# Nanobody substitutions against UPF0225 protein CYQ88_06600

Target, UPF0225 protein CYQ88_06600 from Piscirickettsiaceae: MSKLCPCGSKKTYSNCCEPFHLGQATAQTAEALMRSRYSAYVLENETYLLKTWAKTTRPGQIPFEKGLVWTKLRVIKTQKGQATDTEGKVWFKAYYQQADQKGVMSEKSFFIRDEQSQWVYVNGEVR

Starting nanobody, numbered sequentially along the chain: ELQLVESGGGLVQAGGSLTVSCAASGRTDEINLQGWSRQAPGKERELVAVIFGDGSTSYADTVKGRFTISRDNAKNTLYLQMNSLKPEDTAMYYCAARLISFDLKWYWGQGTQVTVSG

This is the structural model for those sequences.
């Protein structure tokens, strides 16, 4: 069954984030990594989230919030984070529903290259 | 900003009980995960109890059956009821909260001292 990728790319999951989650491809830009990590939150893929988290800031586990559903992602802008860059920033809004409440989480996320020159998430500013 | 202020610490004899509380202000509608940590002298901070958005709880093995975490959403206040206290429970107790977020950052209070004698 072909379903759309949660990240909002309008591609199917199998043609968008699934190869990243299966380890068959790596994100080439900070934005691509951010989108793949958003999809991992939707799918509660802890292994992928920890693998793509900078070691210096990585949590020991990800206690996914019970009853929270991520419903939409909007990338607002990026700064650097391209194939030739060593750092990048991505601003986005992630929409959610929890019980009878709807809301939006805004984050400015910071990304760097790790020792294997792969993009990893460092931290963010939540608004 | 989210702010957390603990209170209720003090000196108590072994076997006794004590309740500490944590008042939250600012951005309280965005809190999803709350908990208590403690740091004893010369030790690393350890997570003691957590209450999730759906009300379920989790406890460190060292306090199971003795400590109860609860919250009053109308007052934006988190509680830790500590029973059957032991000298090894002596520590600075910190309130913690996390907003709905992808950075998974914990916000911390300044702490309240609990000292168990005897």
């Amino acid at each position: 069954m072909s379903k759309l990728c949660p990240c909002g790319s309008k591609k199917t999951y199998s043609n968008c984030c699934e190869p990243f989650h299966l380890g068959q491809a790596t994100a080439q830009t900070a934005e691509a990594l951010m989108r793949s990590r958003y999809s991992a939150y939707v799918l509660e893929n802890e292994t992928y989230l920890l693998k793509t988290w900078a070691k210096t800031t990585r949590p020991g586990q990800i206690p996914f919030e019970k009853g929270l559903v991520w419903t939409k992602l909007r990338v607002i802008k990026t700064q650097k984070g391209q194939a030739t860059d060593t750092e990048g920033k991505v601003w986005f809004k992630a929409y959610y529903q929890q019980a009878d409440q709807k809301g939006v989480m805004s984050e400015k996320s910071f990304f760097i290259r790790d020792e294997q020159s792969q993009w990893v998430y460092v931290n963010g500013e939540v608004r | 900003e989210l702010q957390l202020v603990e209170s209720g610490g003090g000196l108590v004899q072994a076997g006794g009980s004590l309740t500490v509380s944590c008042a939250a202000s600012g951005r309280t509608d965005e809190i999803n995960l709350q908990g208590w940590s403690r740091q004893a002298p010369g030790k690393e901070r350890e997570l003691v109890a957590v209450i999730f958005g759906d009300g379920s709880t989790s406890y460190a093995d060292t306090v199971k059956g003795r400590f109860t975490i609860s919250r009053d959403n109308a007052k934006n206040t988190l509680y830790l009821q500590m029973n059957s206290l032991k000298p090894e429970d002596t520590a600075m107790y910190y309130c913690a909260a996390r907003l709905i977020s992808f950075d998974l950052k914990w916000y911390w209070g300044q702490g309240t001292q609990v000292t168990v004698s005897g």

All structures and binding outcomes here are computer predictions, not measurements.

## CDR3 and the aromatic pocket

The first design changed binder Leu33 to Phe and Phe102 to Tyr, and came out behind the start in the prediction. Leu33 had only grazed target Pro63, while Phe102 had sat among target Tyr38, Tyr41, Trp70, Phe92, Ala94 and Met105. A hydroxyl may suit that hydrophobic pocket poorly, but the variant had no reliable placement, and neither substitution was tested alone.

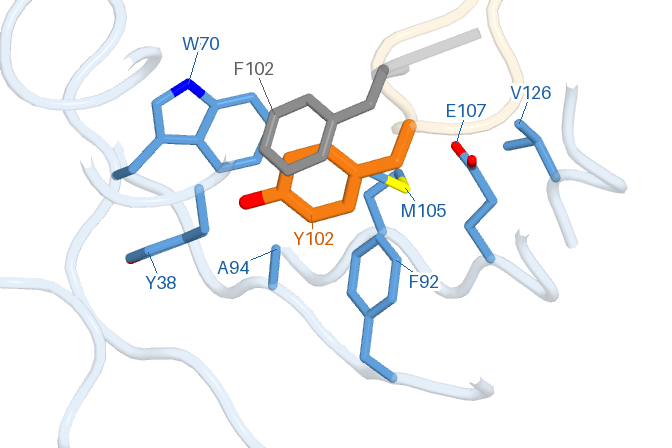
Phe102 to Tyr overlaid on the earlier pose, with the old side chain gray, the new one orange and target residues, including Tyr38, Trp70 and Phe92, blue. Each close-up shows one of several predicted models, with close polar atoms joined by dashes; the description keeps to bonds found in a majority of the models.

With binder Ile100 to Val, predicted binding was essentially unchanged, and the start remained the current lead. Both side chains lay against target Leu68, Trp70 and Tyr96, so the extra carbon of isoleucine seemed to matter little.

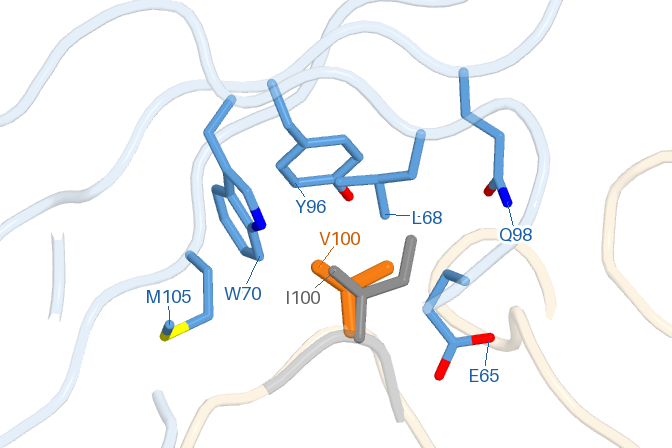
Ile100 to Val beside target Leu68, Trp70 and Tyr96.

Binder Ser101 to Tyr was expected to hurt. Serine had rested against target Val126, and the variant could not be positioned with confidence. A large ring may not fit beside that strand.

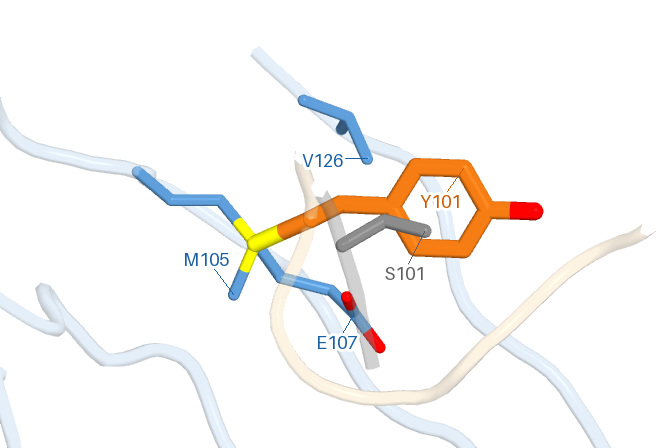
Ser101 to Tyr near target Met105, Glu107 and Val126.

## The target loop around Glu65 and the CDR3 flanks

Pairing binder Arg27 to Leu with Asn32 to Asp reduced predicted binding. Arg27 had only brushed target Val126 and Arg127, whereas Asn32 had hydrogen-bonded to target Glu65 and Gln98. Repulsion between Asp32 and Glu65 is plausible, though the new contacts were uncertain and Leu27 may have contributed.

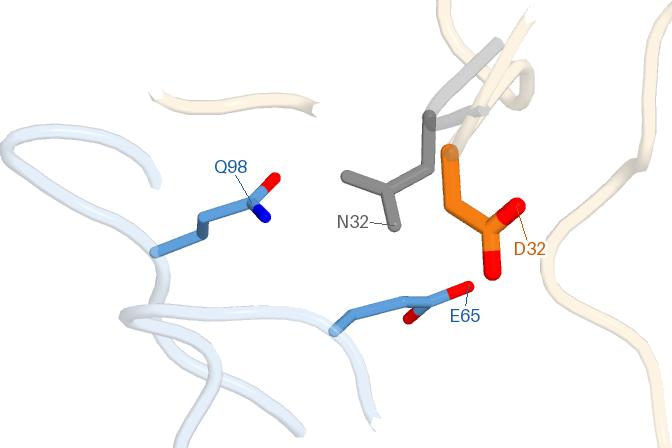
Asn32 to Asp overlaid on the earlier pose, with target Glu65 and Gln98.

A binder carrying Asn32 to Leu and Leu104 to Ile was predicted to bind worse. Leucine cannot make the side-chain hydrogen bonds of Asn32, and isoleucine might fit less well where Leu104 met target Trp53 and Ile62. No dependable structure emerged to support either explanation.

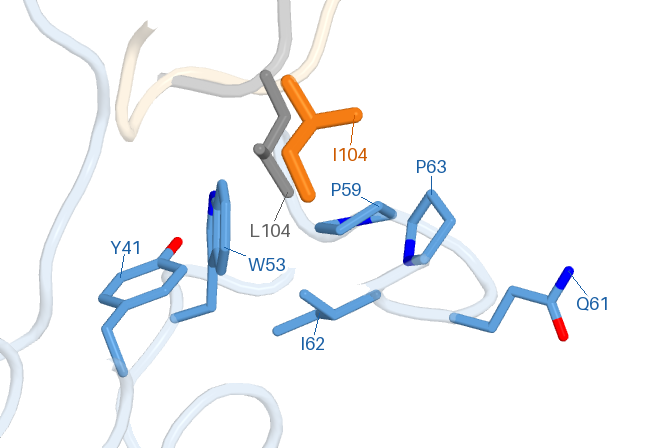
Leu104 to Ile near target Trp53, Ile62 and Pro63.

Binder Ile100 to Val together with Ser101 to Gly fell behind in the prediction, without a clear binding mode. Since valine alone had been neutral, glycine was the likelier cause. It removes the side chain that touched target Val126 and may loosen CDR3.

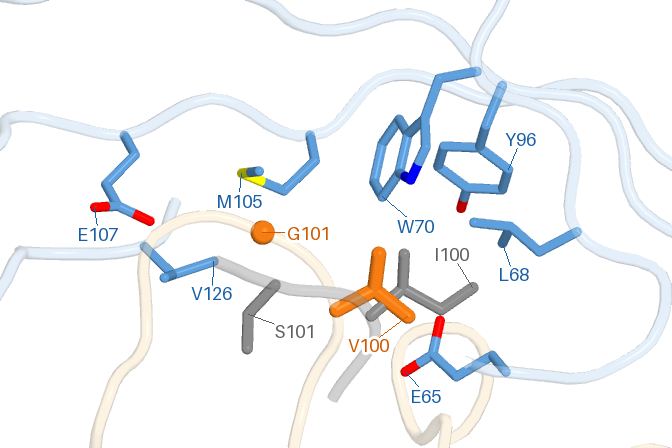
Ile100 to Val and Ser101 to Gly overlaid on the earlier pose, with target Trp70, Tyr96 and Val126.

In the binder's CDR2, Ser56 to Glu was predicted to destabilize the complex. Serine had been in marginal contact with target Lys66. Glutamate could in principle pair with that lysine, but its position was unresolved, and the contacts did not explain the loss.

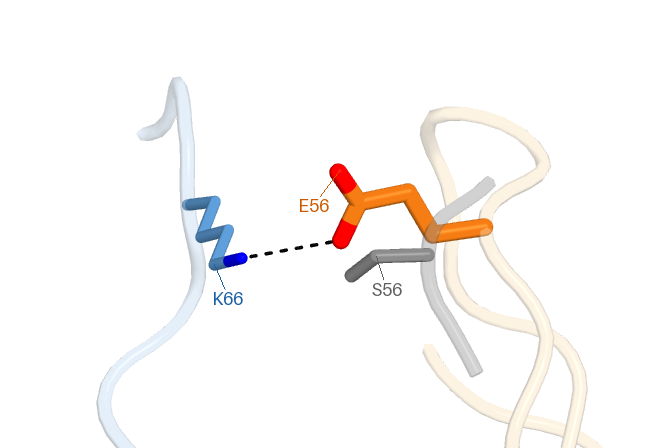
Ser56 to Glu beside target Lys66.

Binder Leu33 to Arg improved predicted binding, and this design became the current lead. Where leucine had scarcely reached target Pro63, arginine lay against Pro63 and Glu65 and formed a salt bridge with the latter. A long, positive side chain apparently suited this acidic spot. Elsewhere, binder Leu104 gained packing with target Pro63, while binder Asp54 and Ser101 eased away from target Lys66 and Val126, respectively.

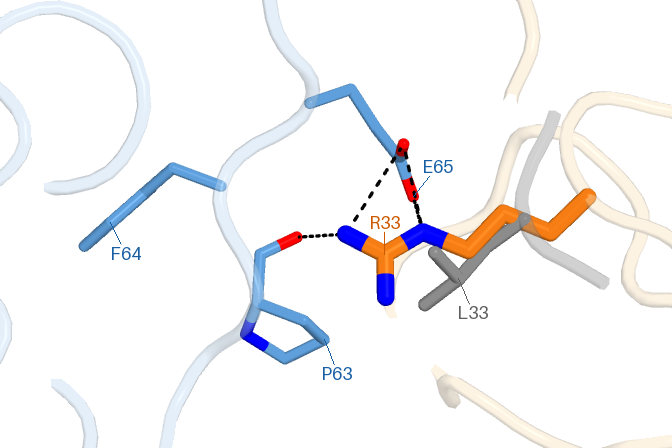
Leu33 to Arg beside target Pro63, Phe64 and Glu65.

## The CDR3 tip and the target strands

Adding binder Arg27 to Leu and Asp103 to Tyr reduced predicted binding. In the current lead, Arg27 hydrogen-bonded to the backbone of target Val126 and Arg127, whereas leucine only skimmed Val126. Tyr103 settled against target Asn123 and Gly124, where aspartate had made little contact. Binder Glu30, Leu99 and Ile100 also gained packing, but Phe102 lost it with target Ala94. The losses may have outweighed the gains, though neither substitution was isolated.

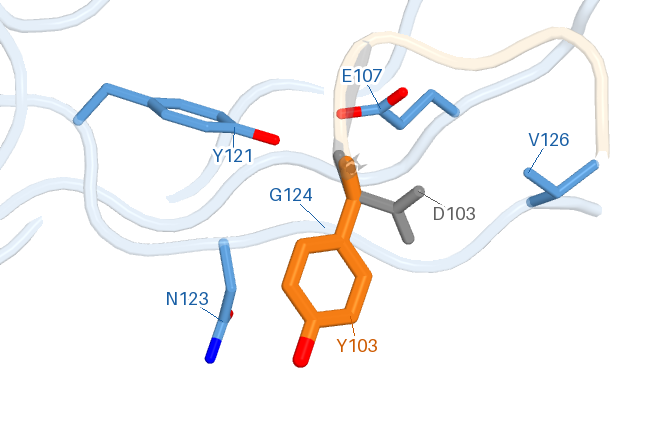
Asp103 to Tyr near target Glu107, Asn123 and Gly124.

Binder Phe102 to Leu came out far behind in the prediction. Phenylalanine had filled the aromatic pocket, with its backbone hydrogen-bonded to target Tyr41 and Glu107, and the variant found no convincing fit. Hydrophobicity alone seemed insufficient without the size and flat shape of the ring.

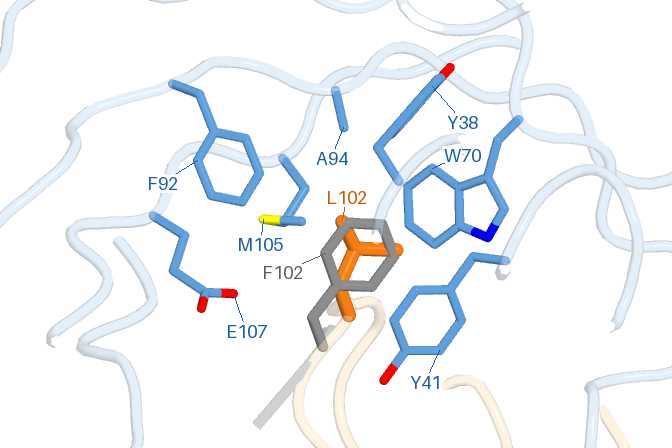
Phe102 to Leu among target Tyr38, Tyr41, Trp70 and Phe92.

With Ser101 to Asn, the binder was predicted to bind much worse. Serine touched target Met105 and Val126 only lightly in the current lead, and asparagine could not be placed reliably, so contacts explained little. Serine's small size or its effect on loop shape may be what mattered.

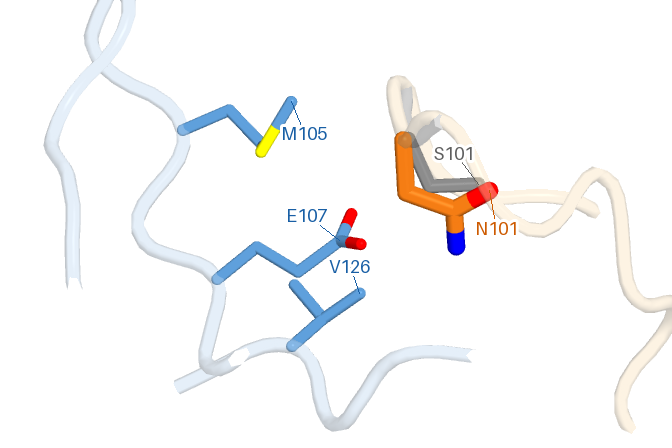
Ser101 to Asn near target Met105, Glu107 and Val126.

Binder Phe52 to Arg with Asp103 to Asn came out ahead in the prediction, and both were carried forward. Neither residue at position 52 kept up any contact with the target. Asp103 had been only loosely engaged, whereas Asn103 hydrogen-bonded through its backbone to target Glu107, lay against target Gly124 and hydrogen-bonded to that glycine's backbone. Removing a negative charge near Glu107 plausibly helped, but the gain belongs to the pair.

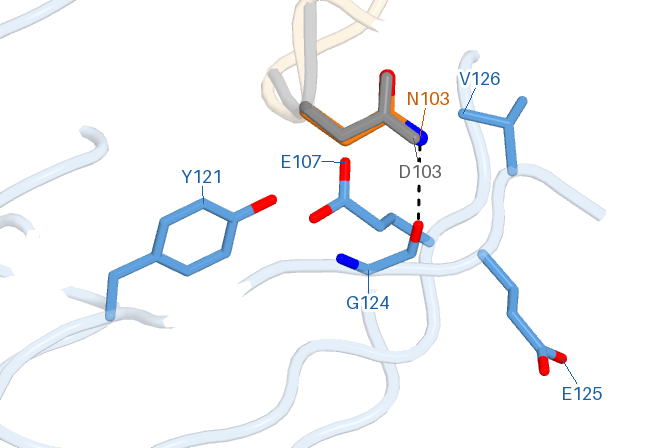
Asp103 to Asn near target Glu107, Tyr121 and Gly124.

## CDR1 opposite Glu65

On its own, binder Asn32 to Asp sharply reduced predicted binding. Asparagine had been lying against target Glu65. Although the variant's arrangement was uncertain, two neighboring carboxylates would be expected to repel, consistent with the earlier design containing Asp32.

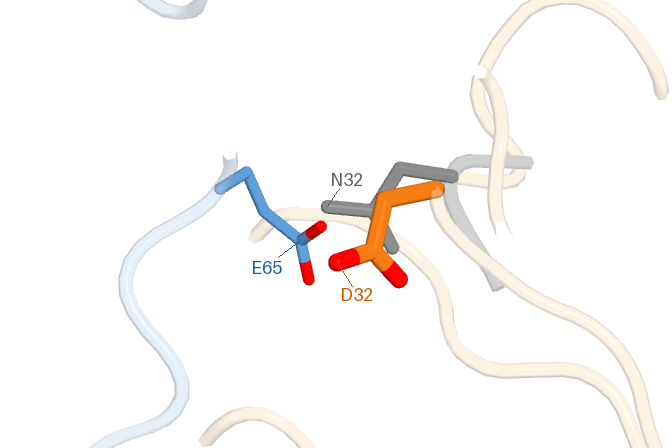
Asn32 to Asp overlaid on the earlier pose, beside target Glu65.

Binder Asn32 to Ala was predicted to stabilize the complex and joined the current lead. Alanine kept the packing against target Glu65, and binder Leu104 gained contact with target Ile62. The hydrogen bonds Asn32 made in the starting design were already absent, so a small, uncharged side chain may have filled the space without the cost of burying an amide.

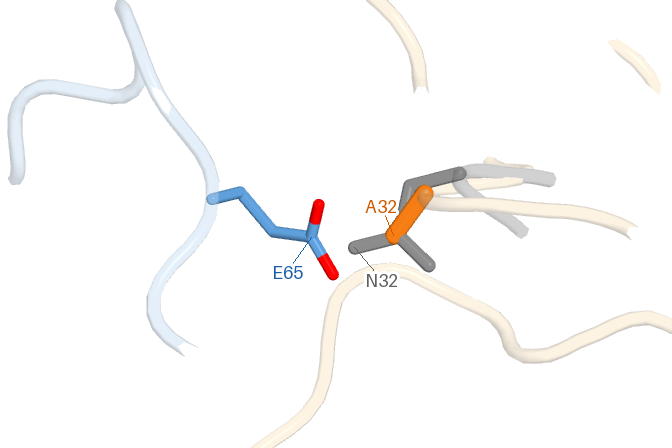
Asn32 to Ala beside target Glu65.

## The pocket and its rim

Binder Phe102 to Asn was expected to hurt severely, and no trustworthy complex was obtained. A short polar amide would probably leave much of the space between target Tyr38, Trp70 and Phe92 empty. As with leucine, the result pointed to a need for the phenyl ring.

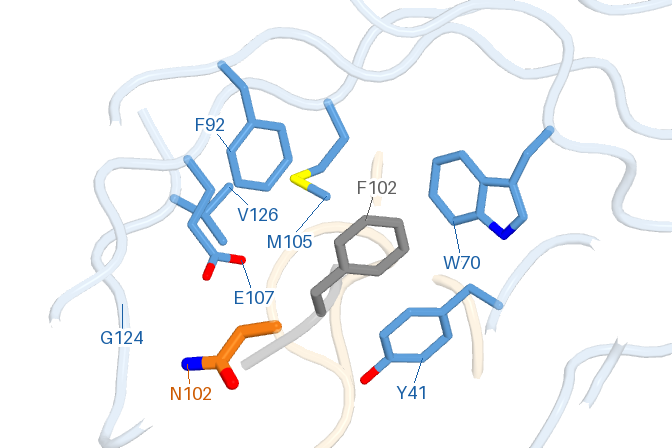
Phe102 to Asn overlaid on the earlier pose, with target Tyr41, Trp70 and Phe92.

Combining binder Ile100 to Val and Leu104 to Trp put the design far behind in the prediction. Valine retained isoleucine's partners. Tryptophan kept target Ile62 and Pro63 but traded Trp53 for Tyr41 and Glu65. Binder Ser101 regained packing with target Val126, yet Phe102 lost target Ala94, and Asn103 lost its bond to target Glu107 and its packing with Gly124. Since valine had been neutral earlier, the bulky indole probably disturbed the seating of CDR3.

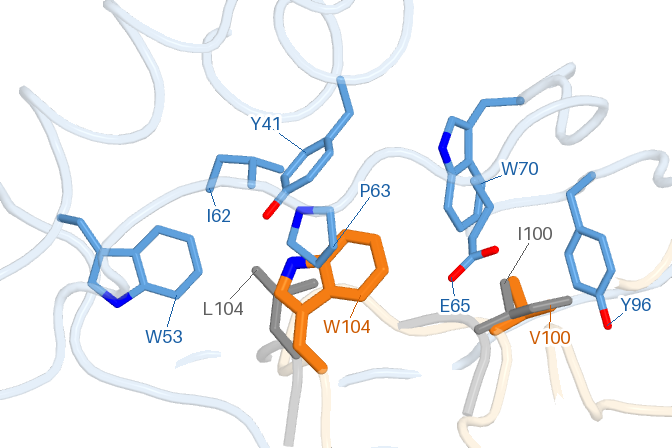
Leu104 to Trp and Ile100 to Val, with target Tyr41, Trp53, Ile62 and Trp70.

Predicted binding was greatly reduced by binder Asn103 to Pro. Asparagine had hydrogen-bonded to target Glu107 and Gly124. Proline lacks both a backbone NH and a polar side chain, and it restricts loop geometry. Any of these could be responsible, as the variant's placement remained unclear.

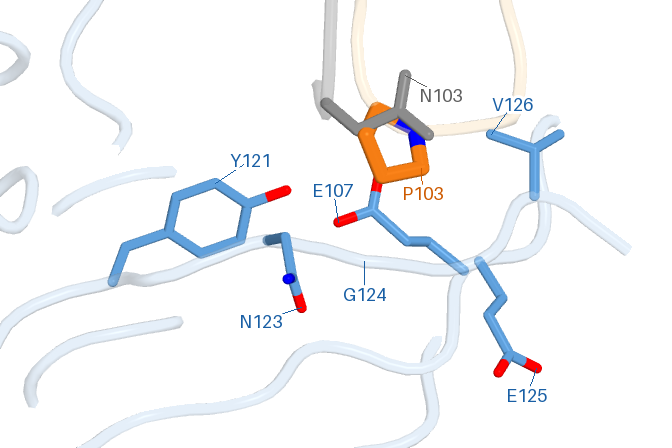
Asn103 to Pro overlaid on the earlier pose, with target Glu107, Tyr121 and Gly124.

## The whole interface

The best design overall carried Asn32 to Ala, Leu33 to Arg, Phe52 to Arg and Asp103 to Asn. It was predicted to bind far better than the start, with moderate confidence in its modelled interface.

Final nanobody: ELQLVESGGGLVQAGGSLTVSCAASGRTDEIARQGWSRQAPGKERELVAVIRGDGSTSYADTVKGRFTISRDNAKNTLYLQMNSLKPEDTAMYYCAARLISFNLKWYWGQGTQVTVSG

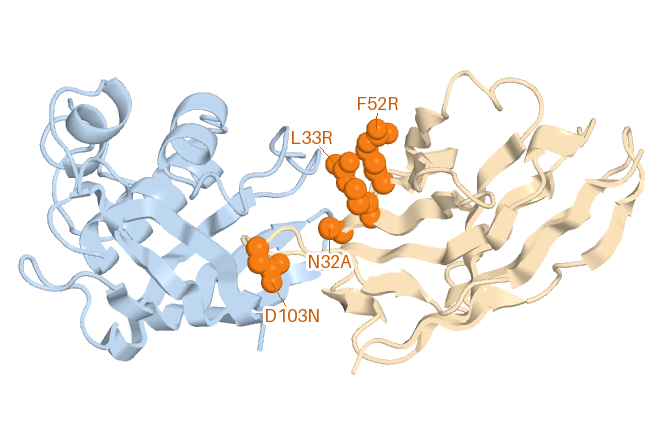
The final complex, with the target pale blue, the binder pale orange and side chains that differ from the start as orange spheres.

The predictions favor a binder anchored by CDR3, with Phe102 in the target's aromatic pocket. On either side, they favor Ile or Val at position 100 against target Leu68, Trp70 and Tyr96, and Leu104 against target Trp53, Ile62 and Pro63. Serine is preferred at 101. A neutral, hydrogen-bonding Asn103 appears to suit target Glu107 and Gly124, though it was only introduced alongside Arg52. In CDR1, they favor a positive Arg33 and a small, uncharged Ala32 facing target Glu65, with Arg27 reaching the backbone of target Arg127.

The binder changes they most clearly disfavor are an acid at 32 or 56, replacement of Phe102, larger residues at 101 and proline at 103. Glycine at 101 and tryptophan at 104 are probably also best avoided.